The target is an alpha/beta hydrolase family protein: MTTFALIHGGGGSGWDFHLLVPELAARGHDAVAPDLPITDPAAGLDSFAETVLDALGDRTDVAVVGHSYGGFTAPLVAAKVRARLLVYLAGMIPAPGEPPGQWWGNTGFASPAGLNDLETYFNDVPPELARECQARGREQASREGGEPWPLPAHPDVPTRVLLCRDDRFFTRDFQRRVARERLGLEPDEIDGSHCVALSRPAELADRLISYL

The starting binder is a nanobody: QVQLVETGGGLVQAGGSLRLSCAASGRTSAIDSIAWFRQAPGTEREFVALIKASGNTKYADSVKGRFVISRDNDKNMAYLQMNSLKSEDTAIYYCGANNPIFFRHPDSERGYDYWGQGTQVTVSS

Structure prediction before any mutation:
Amino acid sequence: MTTFALIHGGGGSGWDFHLLVPELAARGHDAVAPDLPITDPAAGLDSFAETVLDALGDRTDVAVVGHSYGGFTAPLVAAKVRARLLVYLAGMIPAPGEPPGQWWGNTGFASPAGLNDLETYFNDVPPELARECQARGREQASREGGEPWPLPAHPDVPTRVLLCRDDRFFTRDFQRRVARERLGLEPDEIDGSHCVALSRPAELADRLISYL
Amino acid sequence: QVQLVETGGGLVQAGGSLRLSCAASGRTSAIDSIAWFRQAPGTEREFVALIKASGNTKYADSVKGRFVISRDNDKNMAYLQMNSLKSEDTAIYYCGANNPIFFRHPDSERGYDYWGQGTQVTVSS
Repeated sequence: MTTFALIHGGGGSGWDFHLLVPELAARGHDAVAPDLPITDPAAGLDSFAETVLDALGDRTDVAVVGHSYGGFTAPLVAAKVRARLLVYLAGMIPAPGEPPGQWWGNTGFASPAGLNDLETYFNDVPPELARECQARGREQASREGGEPWPLPAHPDVPTRVLLCRDDRFFTRDFQRRVARERLGLEPDEIDGSHCVALSRPAELADRLISYL
Repeated sequence: QVQLVETGGGLVQAGGSLRLSCAASGRTSAIDSIAWFRQAPGTEREFVALIKASGNTKYADSVKGRFVISRDNDKNMAYLQMNSLKSEDTAIYYCGANNPIFFRHPDSERGYDYWGQGTQVTVSS
């Protein structure tokens, strides 16, 4: 039994994985999906990683999944627990010394002009579920955006990049370019929007387990 | 990476109008929200209004119905039309811009990566 540490993106919470957790459990795998302390102005990436480590407790067989902005936290956790697997799920791939706030410009990200949030993030999510996700959004008041990413190199952990084919926020071509440039990896692909954990939780669970 | 410059501040009588402009330059393609904050002497910087690349807007309650934010993405400009000005609106007005954070863009100054130098608005009675 592997424990999945599921790390939410910016403005999110562990609720973002509430459909994925049962699918992993039905397949015999434990999961933790803690709420990162993003509303605390004193919190940074160190606090985020500590929150995940506390939720993991003394578990030793760990796979870490970083969704979106959770990609800045996931490799920190993976290094500390010596995870068997690190997955960037539509994830932001960090660079040593780069503050998360500079990631957008440094990767050449372009905001999808003319699309609202439902169109951008939730294009395959049932509308009521998407609106509930939006209503649960939390202010990102924490300090990590301005602080240099703390590892001197990406951790030596088996790593997968999994992009969502229909993602309108991080397009397929953008994610492929960043993964190649920063990790030297070709991404795997899954059908779905940026929020595939809400739209296709069973398919996502199968894919994550296939990496073990 | 992004530079912001505010213009349009000045002295105006109560009940009057001003239009502030915020010009963004540099690596502007990733900017999502452009916002106005203001700071009166002895206070913290307070949220006034924001506009996202999508066109969605949000206003502080104190300015709703009097202020209108707008945006020209092609020119990398944001505008704050301030009508029915009151002495309480006297402040330095700052333009802020950020990269996206999933879901909400906060009405907190901590959510903004880039700032201009500010422009003074003084409303006389």

The site spans the target's helix around Trp104, the loop that follows it through Phe109 and Ser111, and nearby surface including Gly11, Tyr121, Gln140 and Phe169. The nanobody's CDR1 lies along the helix and loop, while CDR3 reaches from target Trp104 across to Gly11. Residues are numbered sequentially along each chain, not by an antibody scheme. Every structure here, and every gain or loss in binding, is a computational estimate rather than a measurement. Each step mutates the working design, the best variant so far, and is compared with it.

Q: What does F103G do, removing an aromatic side chain from CDR3?

A: The variant is predicted to bind more tightly and becomes the working design. Phe103 rested against target Gly11, Phe122, Cys133 and Gln134, whereas glycine only brushes Gly11 and Arg138 to Gln140. Its neighbours give up some packing, but binder Arg27 gains a hydrogen bond to target Asn106, and binder Ala53 a backbone bond to target Gly114. The ring may have kept the other loops from settling.

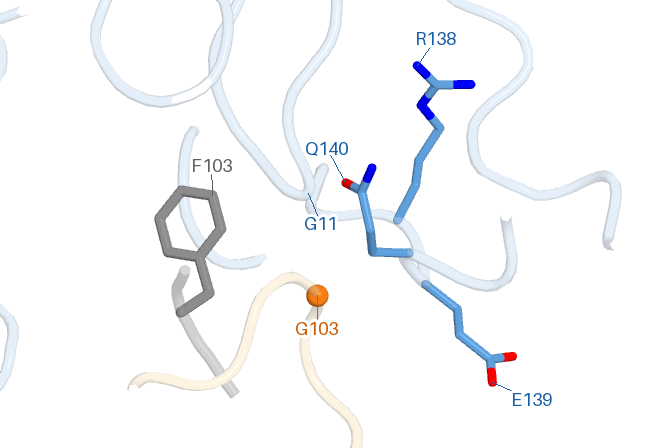
F103G beside target Gly11 and Arg138 to Gln140, with the old binder laid onto the new pose, the old side chain gray, the new residue orange and the target blue. In every panel, a dashed line is a polar contact in that particular model; the text goes by what most predictions agree on, which may be fewer bonds.

Q: How does P100Y, also in CDR3, fare?

A: It is predicted to bind far more weakly, so proline stays. Pro100 nestles against the target's aromatic Trp104, Phe109 and Phe169. The tyrosine variant cannot be placed reliably, leaving its contacts unknown. Plausibly this patch suits a compact ring that also stiffens the loop.

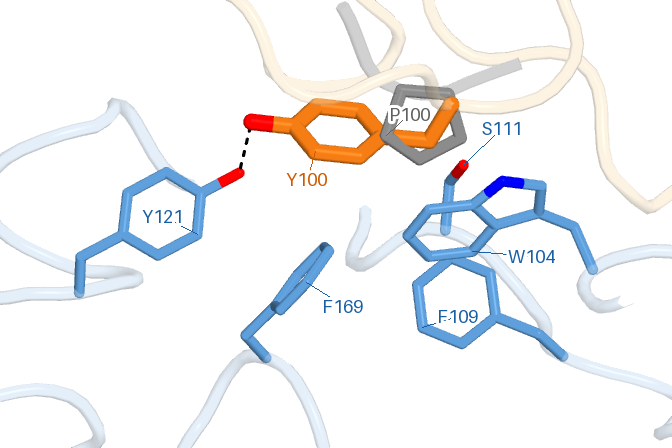
P100Y with target Trp104, Phe109 and Phe169.

Q: What if G103Q puts a flexible, polar side chain into CDR3?

A: Much weaker binding is predicted, and glycine is kept. Glutamine only grazes target Asp117, leaving the surface that glycine approached. Binder Ile101 regains packing with target Gly10, but binder Ala53 loses its bond to target Gly114, suggesting a shift in the pose.

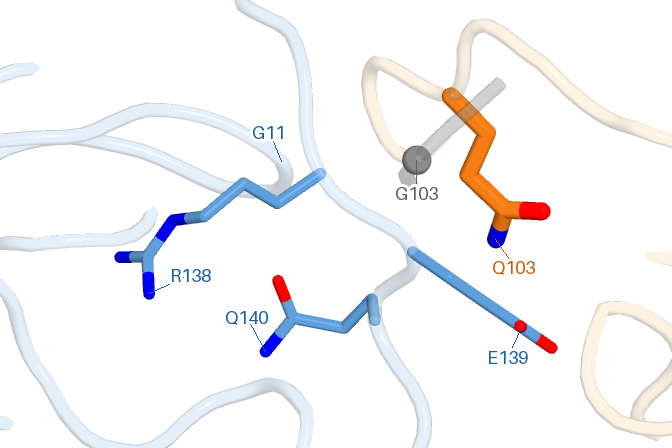
G103Q with target Gly11 and Arg138 to Gln140.

Q: And H105N, further along CDR3?

A: This one is predicted to bind more tightly, and Asn105 is carried forward. Histidine lay against target Glu139, which the smaller asparagine hardly reaches. The contacts do not explain the gain.

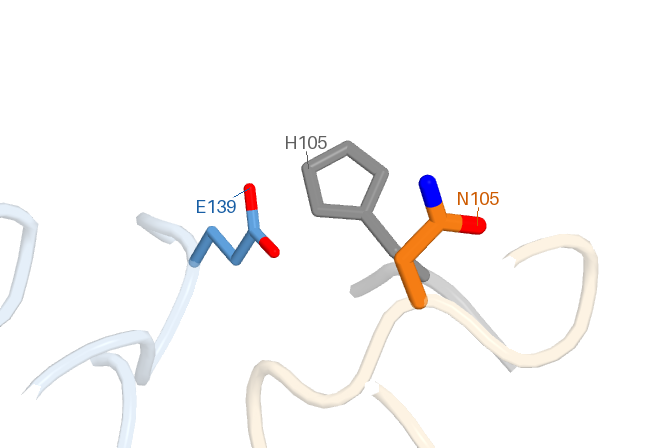
H105N beside target Glu139.

Q: What follows from N99G, near the start of CDR3?

A: The nanobody is predicted to bind far more weakly, so Asn99 remains. Asparagine hydrogen-bonds to the backbone of target Gly101 and leans on target Trp104. Glycine loses the bond and most of that contact, and binder Gln1, Arg27 and Ala30 lose contacts too. The short amide probably anchors CDR3 to the helix.

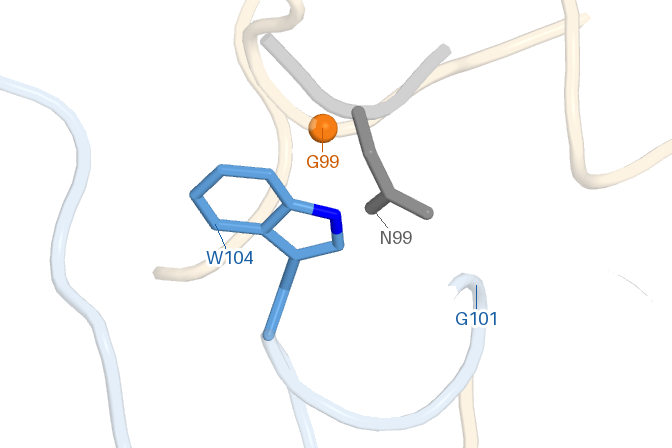
N99G with target Gly101 and Trp104.

Q: Turning to CDR1, what does R27W do?

A: Predicted binding weakens, and the mutation is dropped. Arg27 hydrogen-bonds to the target's Asn106 and Gly105 backbone, while tryptophan merely rests against Gly105. Binder Gln1 also loses its bond to target Asn106. A broad ring seems a poor substitute for arginine's flexible hydrogen-bond donors.

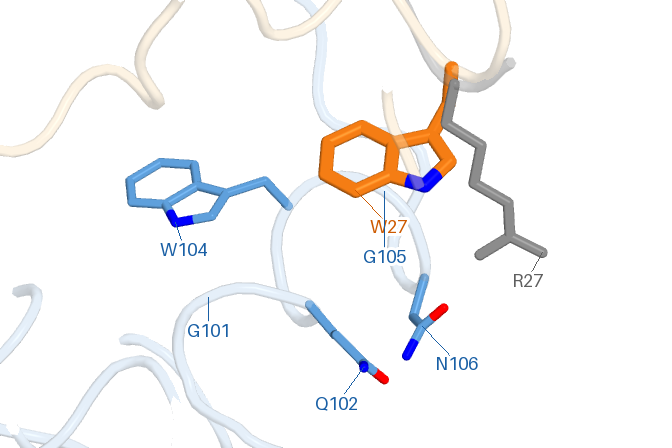
R27W with target Trp104, Gly105 and Asn106.

Q: What about reversing the charge there with R27D?

A: It too is predicted to bind more weakly, so Arg27 stays. Aspartate touches target Gly105 without arginine's hydrogen bonds, and binder Gln1 and Asn99 lose theirs to the helix. Since a neutral and an acidic replacement both fall short, reach and hydrogen-bond donation likely matter here.

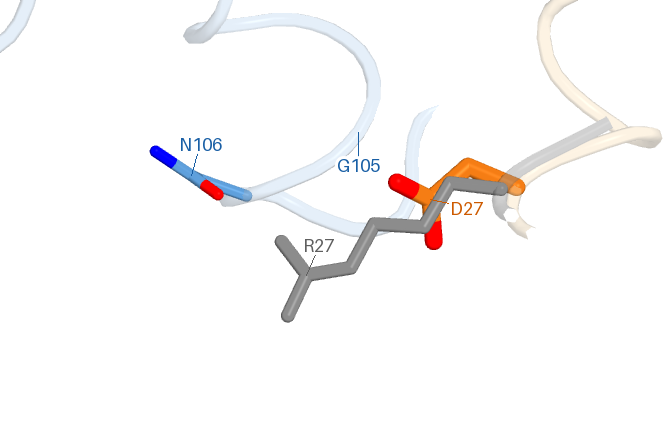
R27D with target Gly105 and Asn106.

Q: What happens when G103F returns phenylalanine to the current CDR3?

A: The variant is predicted to bind much more weakly and is set aside. In the working design, Gly103 now makes a backbone hydrogen bond with target Gln140. Phenylalanine trades this for packing around target Phe122, Cys133 and Gln134, and binder Lys52 forms a salt bridge with target Asp117. Yet the backbone bonds from binder Ala53 to target Gly114 and binder Phe102 to target Gly11 disappear. Close backbone pairing appears to be worth more than the added packing.

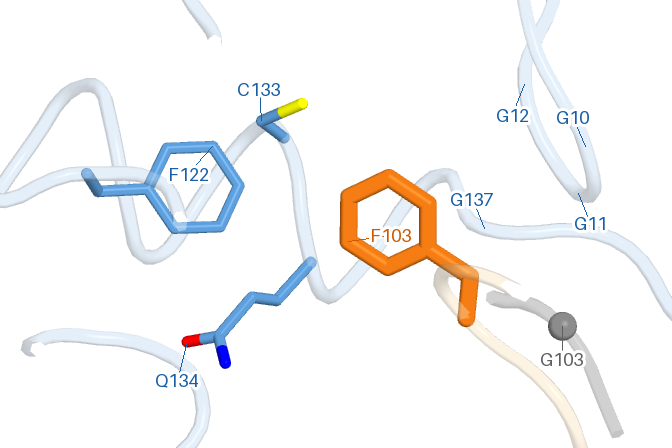
G103F with target Gly11, Phe122, Cys133 and Gln134.

Q: How does S29G affect CDR1?

A: Weaker binding is predicted, so serine is retained. Ser29 hydrogen-bonds to the backbone of target Phe109 and sits against target Ala110. Glycine keeps only the position's backbone bond to target Ser111, suggesting that the small hydroxyl side chain helps fasten the loops together.

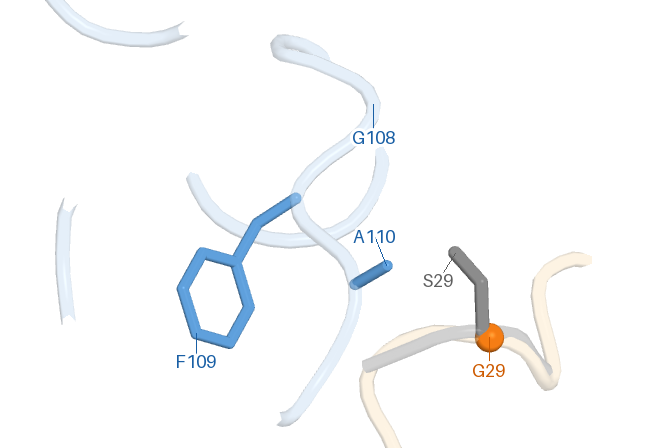
S29G with target Gly108, Phe109 and Ala110.

Q: What comes of F102R, exchanging a CDR3 ring for a positive charge?

A: The nanobody is predicted to bind more tightly, and Arg102 joins the working design. Phenylalanine lay against target Gly10 and Gly11. Arginine preserves the backbone bond to Gly11 and lies against target Tyr121 instead, though binder Ile31 loses a bond to target Ser111. A long cationic side chain can pair well with an aromatic ring, which may explain the gain.

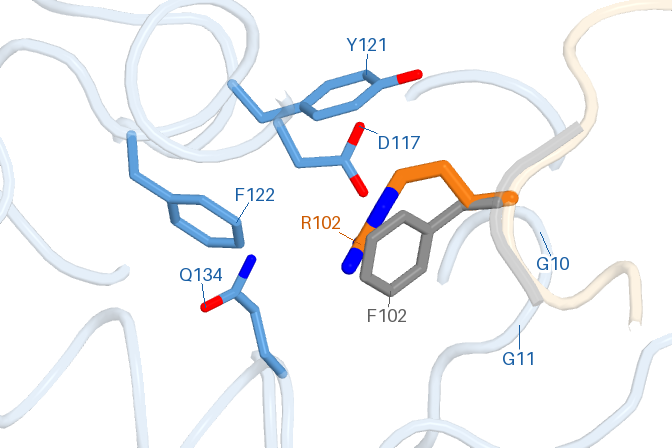
F102R with target Gly10, Gly11 and Tyr121.

Q: In CDR2, what does the larger, hydrophobic side chain of S54L do?

A: Binding is predicted to be far weaker, and Ser54 stays. Serine skims target Gly114 to Asn116. Leucine presses on Gly114 and Leu115, while neighbouring binder Ala53 loses its backbone bond to target Gly114. The extra bulk may hold the backbones apart.

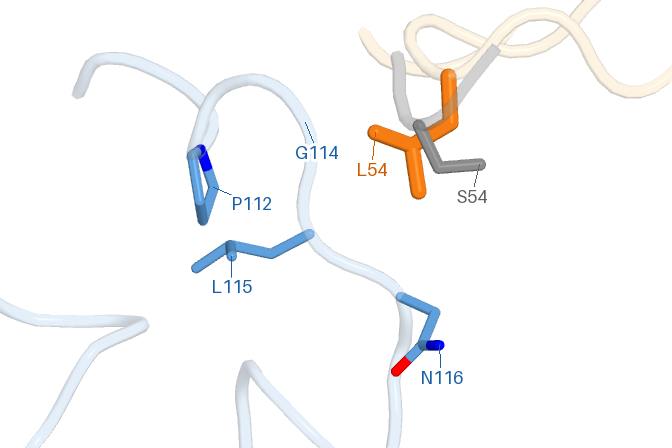
S54L with target Gly114, Leu115 and Asn116.

Q: What if G103S adds just a small side chain in CDR3?

A: Even this is predicted to bind far more weakly, so glycine remains. Serine meets target Gly137 and Arg138 but forfeits the backbone bond to target Gln140. Binder Arg102 gains a salt bridge to target Asp16 while losing its hold on target Gly11 and Tyr121. With phenylalanine, glutamine and serine all disfavored, the position probably needs glycine's tiny size or backbone freedom.

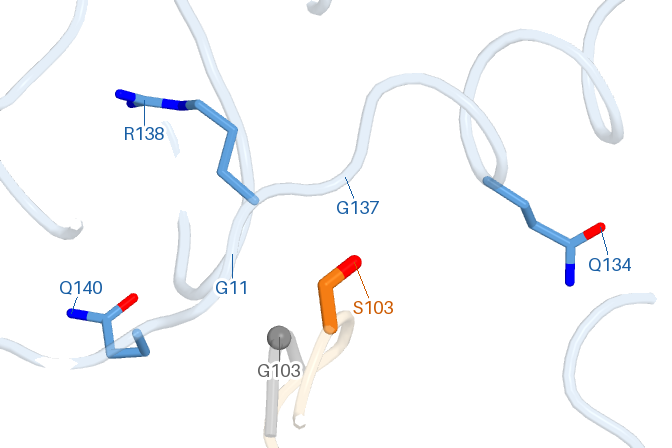
G103S with target Gly137, Arg138 and Gln140.

Q: How does R102M, long but uncharged, compare in CDR3?

A: Methionine is predicted to bind more weakly, and arginine is kept. Both make the backbone bond to target Gly11 and lie against target Tyr121, so those contacts do not separate them. Arginine's lead over both methionine and phenylalanine suggests that its charged tip contributes.

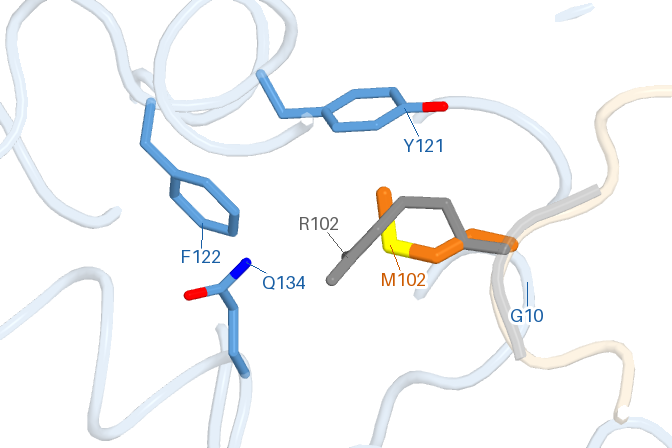
R102M with target Gly10, Tyr121 and Phe122.

Q: What is the effect of A53F in CDR2?

A: A large loss in binding is predicted, so Ala53 stays. Phenylalanine spreads over target Ser111, Pro112 and Ala113, but alanine's backbone bond to target Gly114 is gone. As at binder position 54, bulk seems to obstruct a close approach.

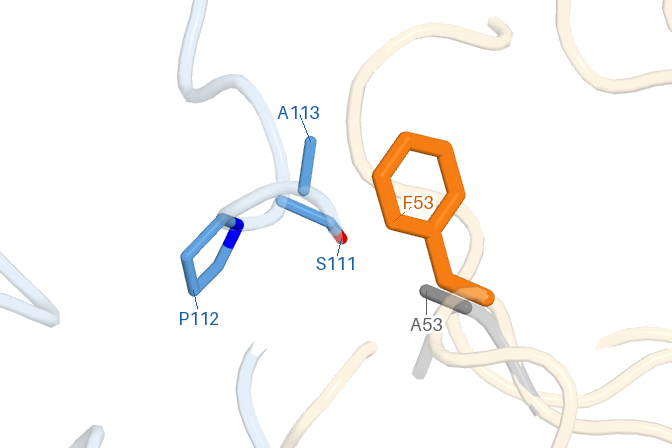
A53F with target Ser111, Pro112 and Ala113.

Q: And R104K, swapping one basic CDR3 residue for another?

A: The variant is predicted to bind more weakly and is not kept. Either side chain makes only glancing contact with target Gln140. Binder Ile31 regains its bond to target Ser111 and binder Ala53 loses its bond to target Gly114, leaving no clear explanation.

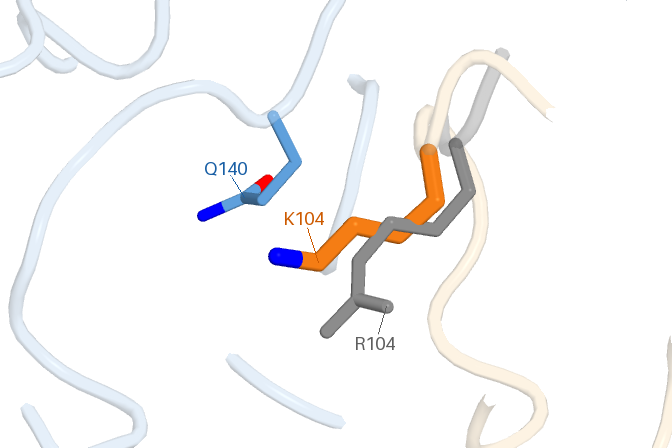
R104K beside target Gln140.

Q: What does I31E do, placing an acid in CDR1?

A: It is predicted to bind much more weakly, so isoleucine remains. Both residues scarcely reach target Ser111, but with glutamate, neighbouring binder Ala30 loses its packing and backbone bond with target Phe109. Ile31 may act indirectly, by supporting the shape of CDR1.

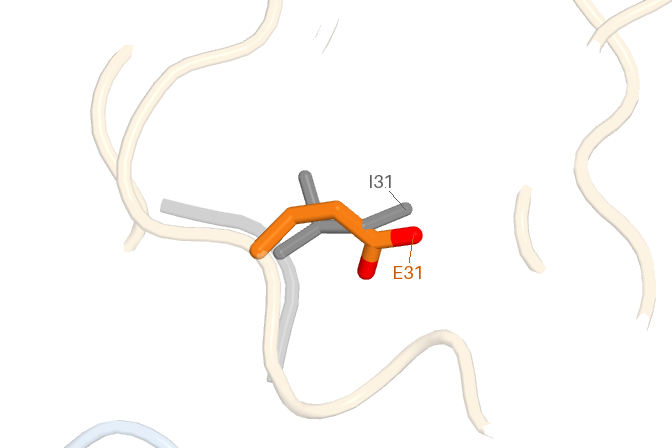
I31E, with no target residue near enough to be drawn.

Q: Next door in CDR1, how does A30P fare?

A: Far weaker binding is predicted, and alanine is retained. Ala30 fits against target Trp104 and Phe109, and its backbone bonds to target Phe109 and Ser111. Proline keeps only the Trp104 contact, and binder Arg27 and Ser29 lose packing. Its constrained backbone, which lacks an amide hydrogen, likely disrupts the pairing.

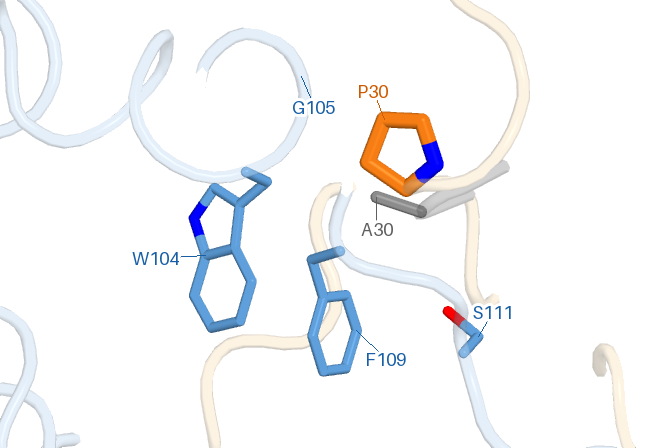
A30P with target Trp104, Phe109 and Ser111.

Q: What if S29Y puts the CDR1 hydroxyl on an aromatic ring?

A: The nanobody is predicted to bind far more weakly, so Ser29 stays. Tyrosine still meets target Ala110 and keeps the backbone bond to target Ser111, but loses the hydrogen bond to target Phe109, from which binder Ala30 also disengages. The cost exceeds that of glycine, suggesting that crowding adds to the loss of a well-placed hydroxyl.

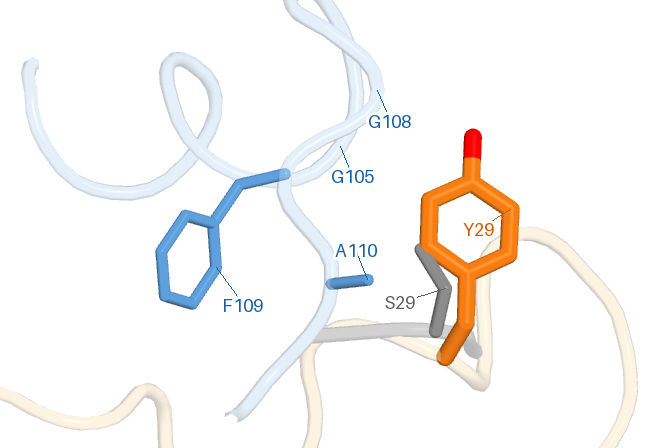
S29Y with target Gly108, Phe109 and Ala110.

The best design of the series carries F103G/H105N/F102R: QVQLVETGGGLVQAGGSLRLSCAASGRTSAIDSIAWFRQAPGTEREFVALIKASGNTKYADSVKGRFVISRDNDKNMAYLQMNSLKSEDTAIYYCGANNPIRGRNPDSERGYDYWGQGTQVTVSS

It is predicted to bind far more tightly than the starting nanobody, and its interface is modelled with confidence.

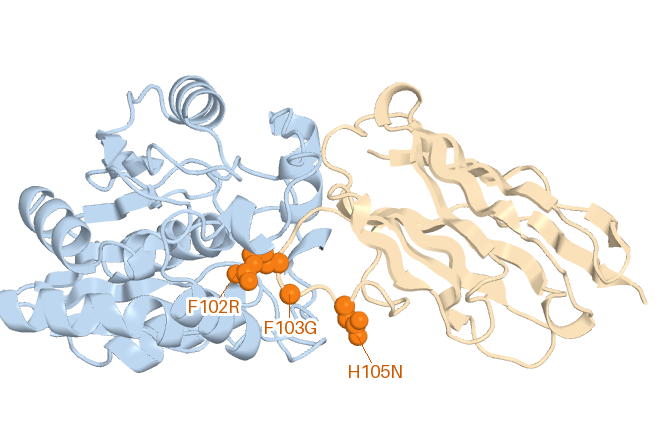
The whole final complex, with the target pale blue, the binder pale orange and the side chains that differ from the start as orange spheres.

Against this target, the predictions favor a binder that brings its backbone close to the target's loops. Binder Ser29 and Ala30 pair with target Phe109 to Ser111, binder Ala53 with target Gly114, and binder Arg102 and Gly103 with target Gly11 and Gln140. Small residues are preferred at binder positions 29, 30, 53 and 54, and glycine at 103.

Around those backbone contacts, the predictions favor hydrogen-bond donors, binder Arg27 and Asn99, facing the target's helix, compact Pro100 on its aromatic patch, and a long positive side chain at 102 beside target Tyr121. Binder Ile31, Arg104 and Asn105 are preferred to the alternatives tried, despite little direct contact. The changes to avoid are bulk at binder positions 29, 53, 54 or 100, proline at 30, an acid at 27 or 31, removal of the side chain at 29 or 99, and a side chain at 103, even one that offers extra packing.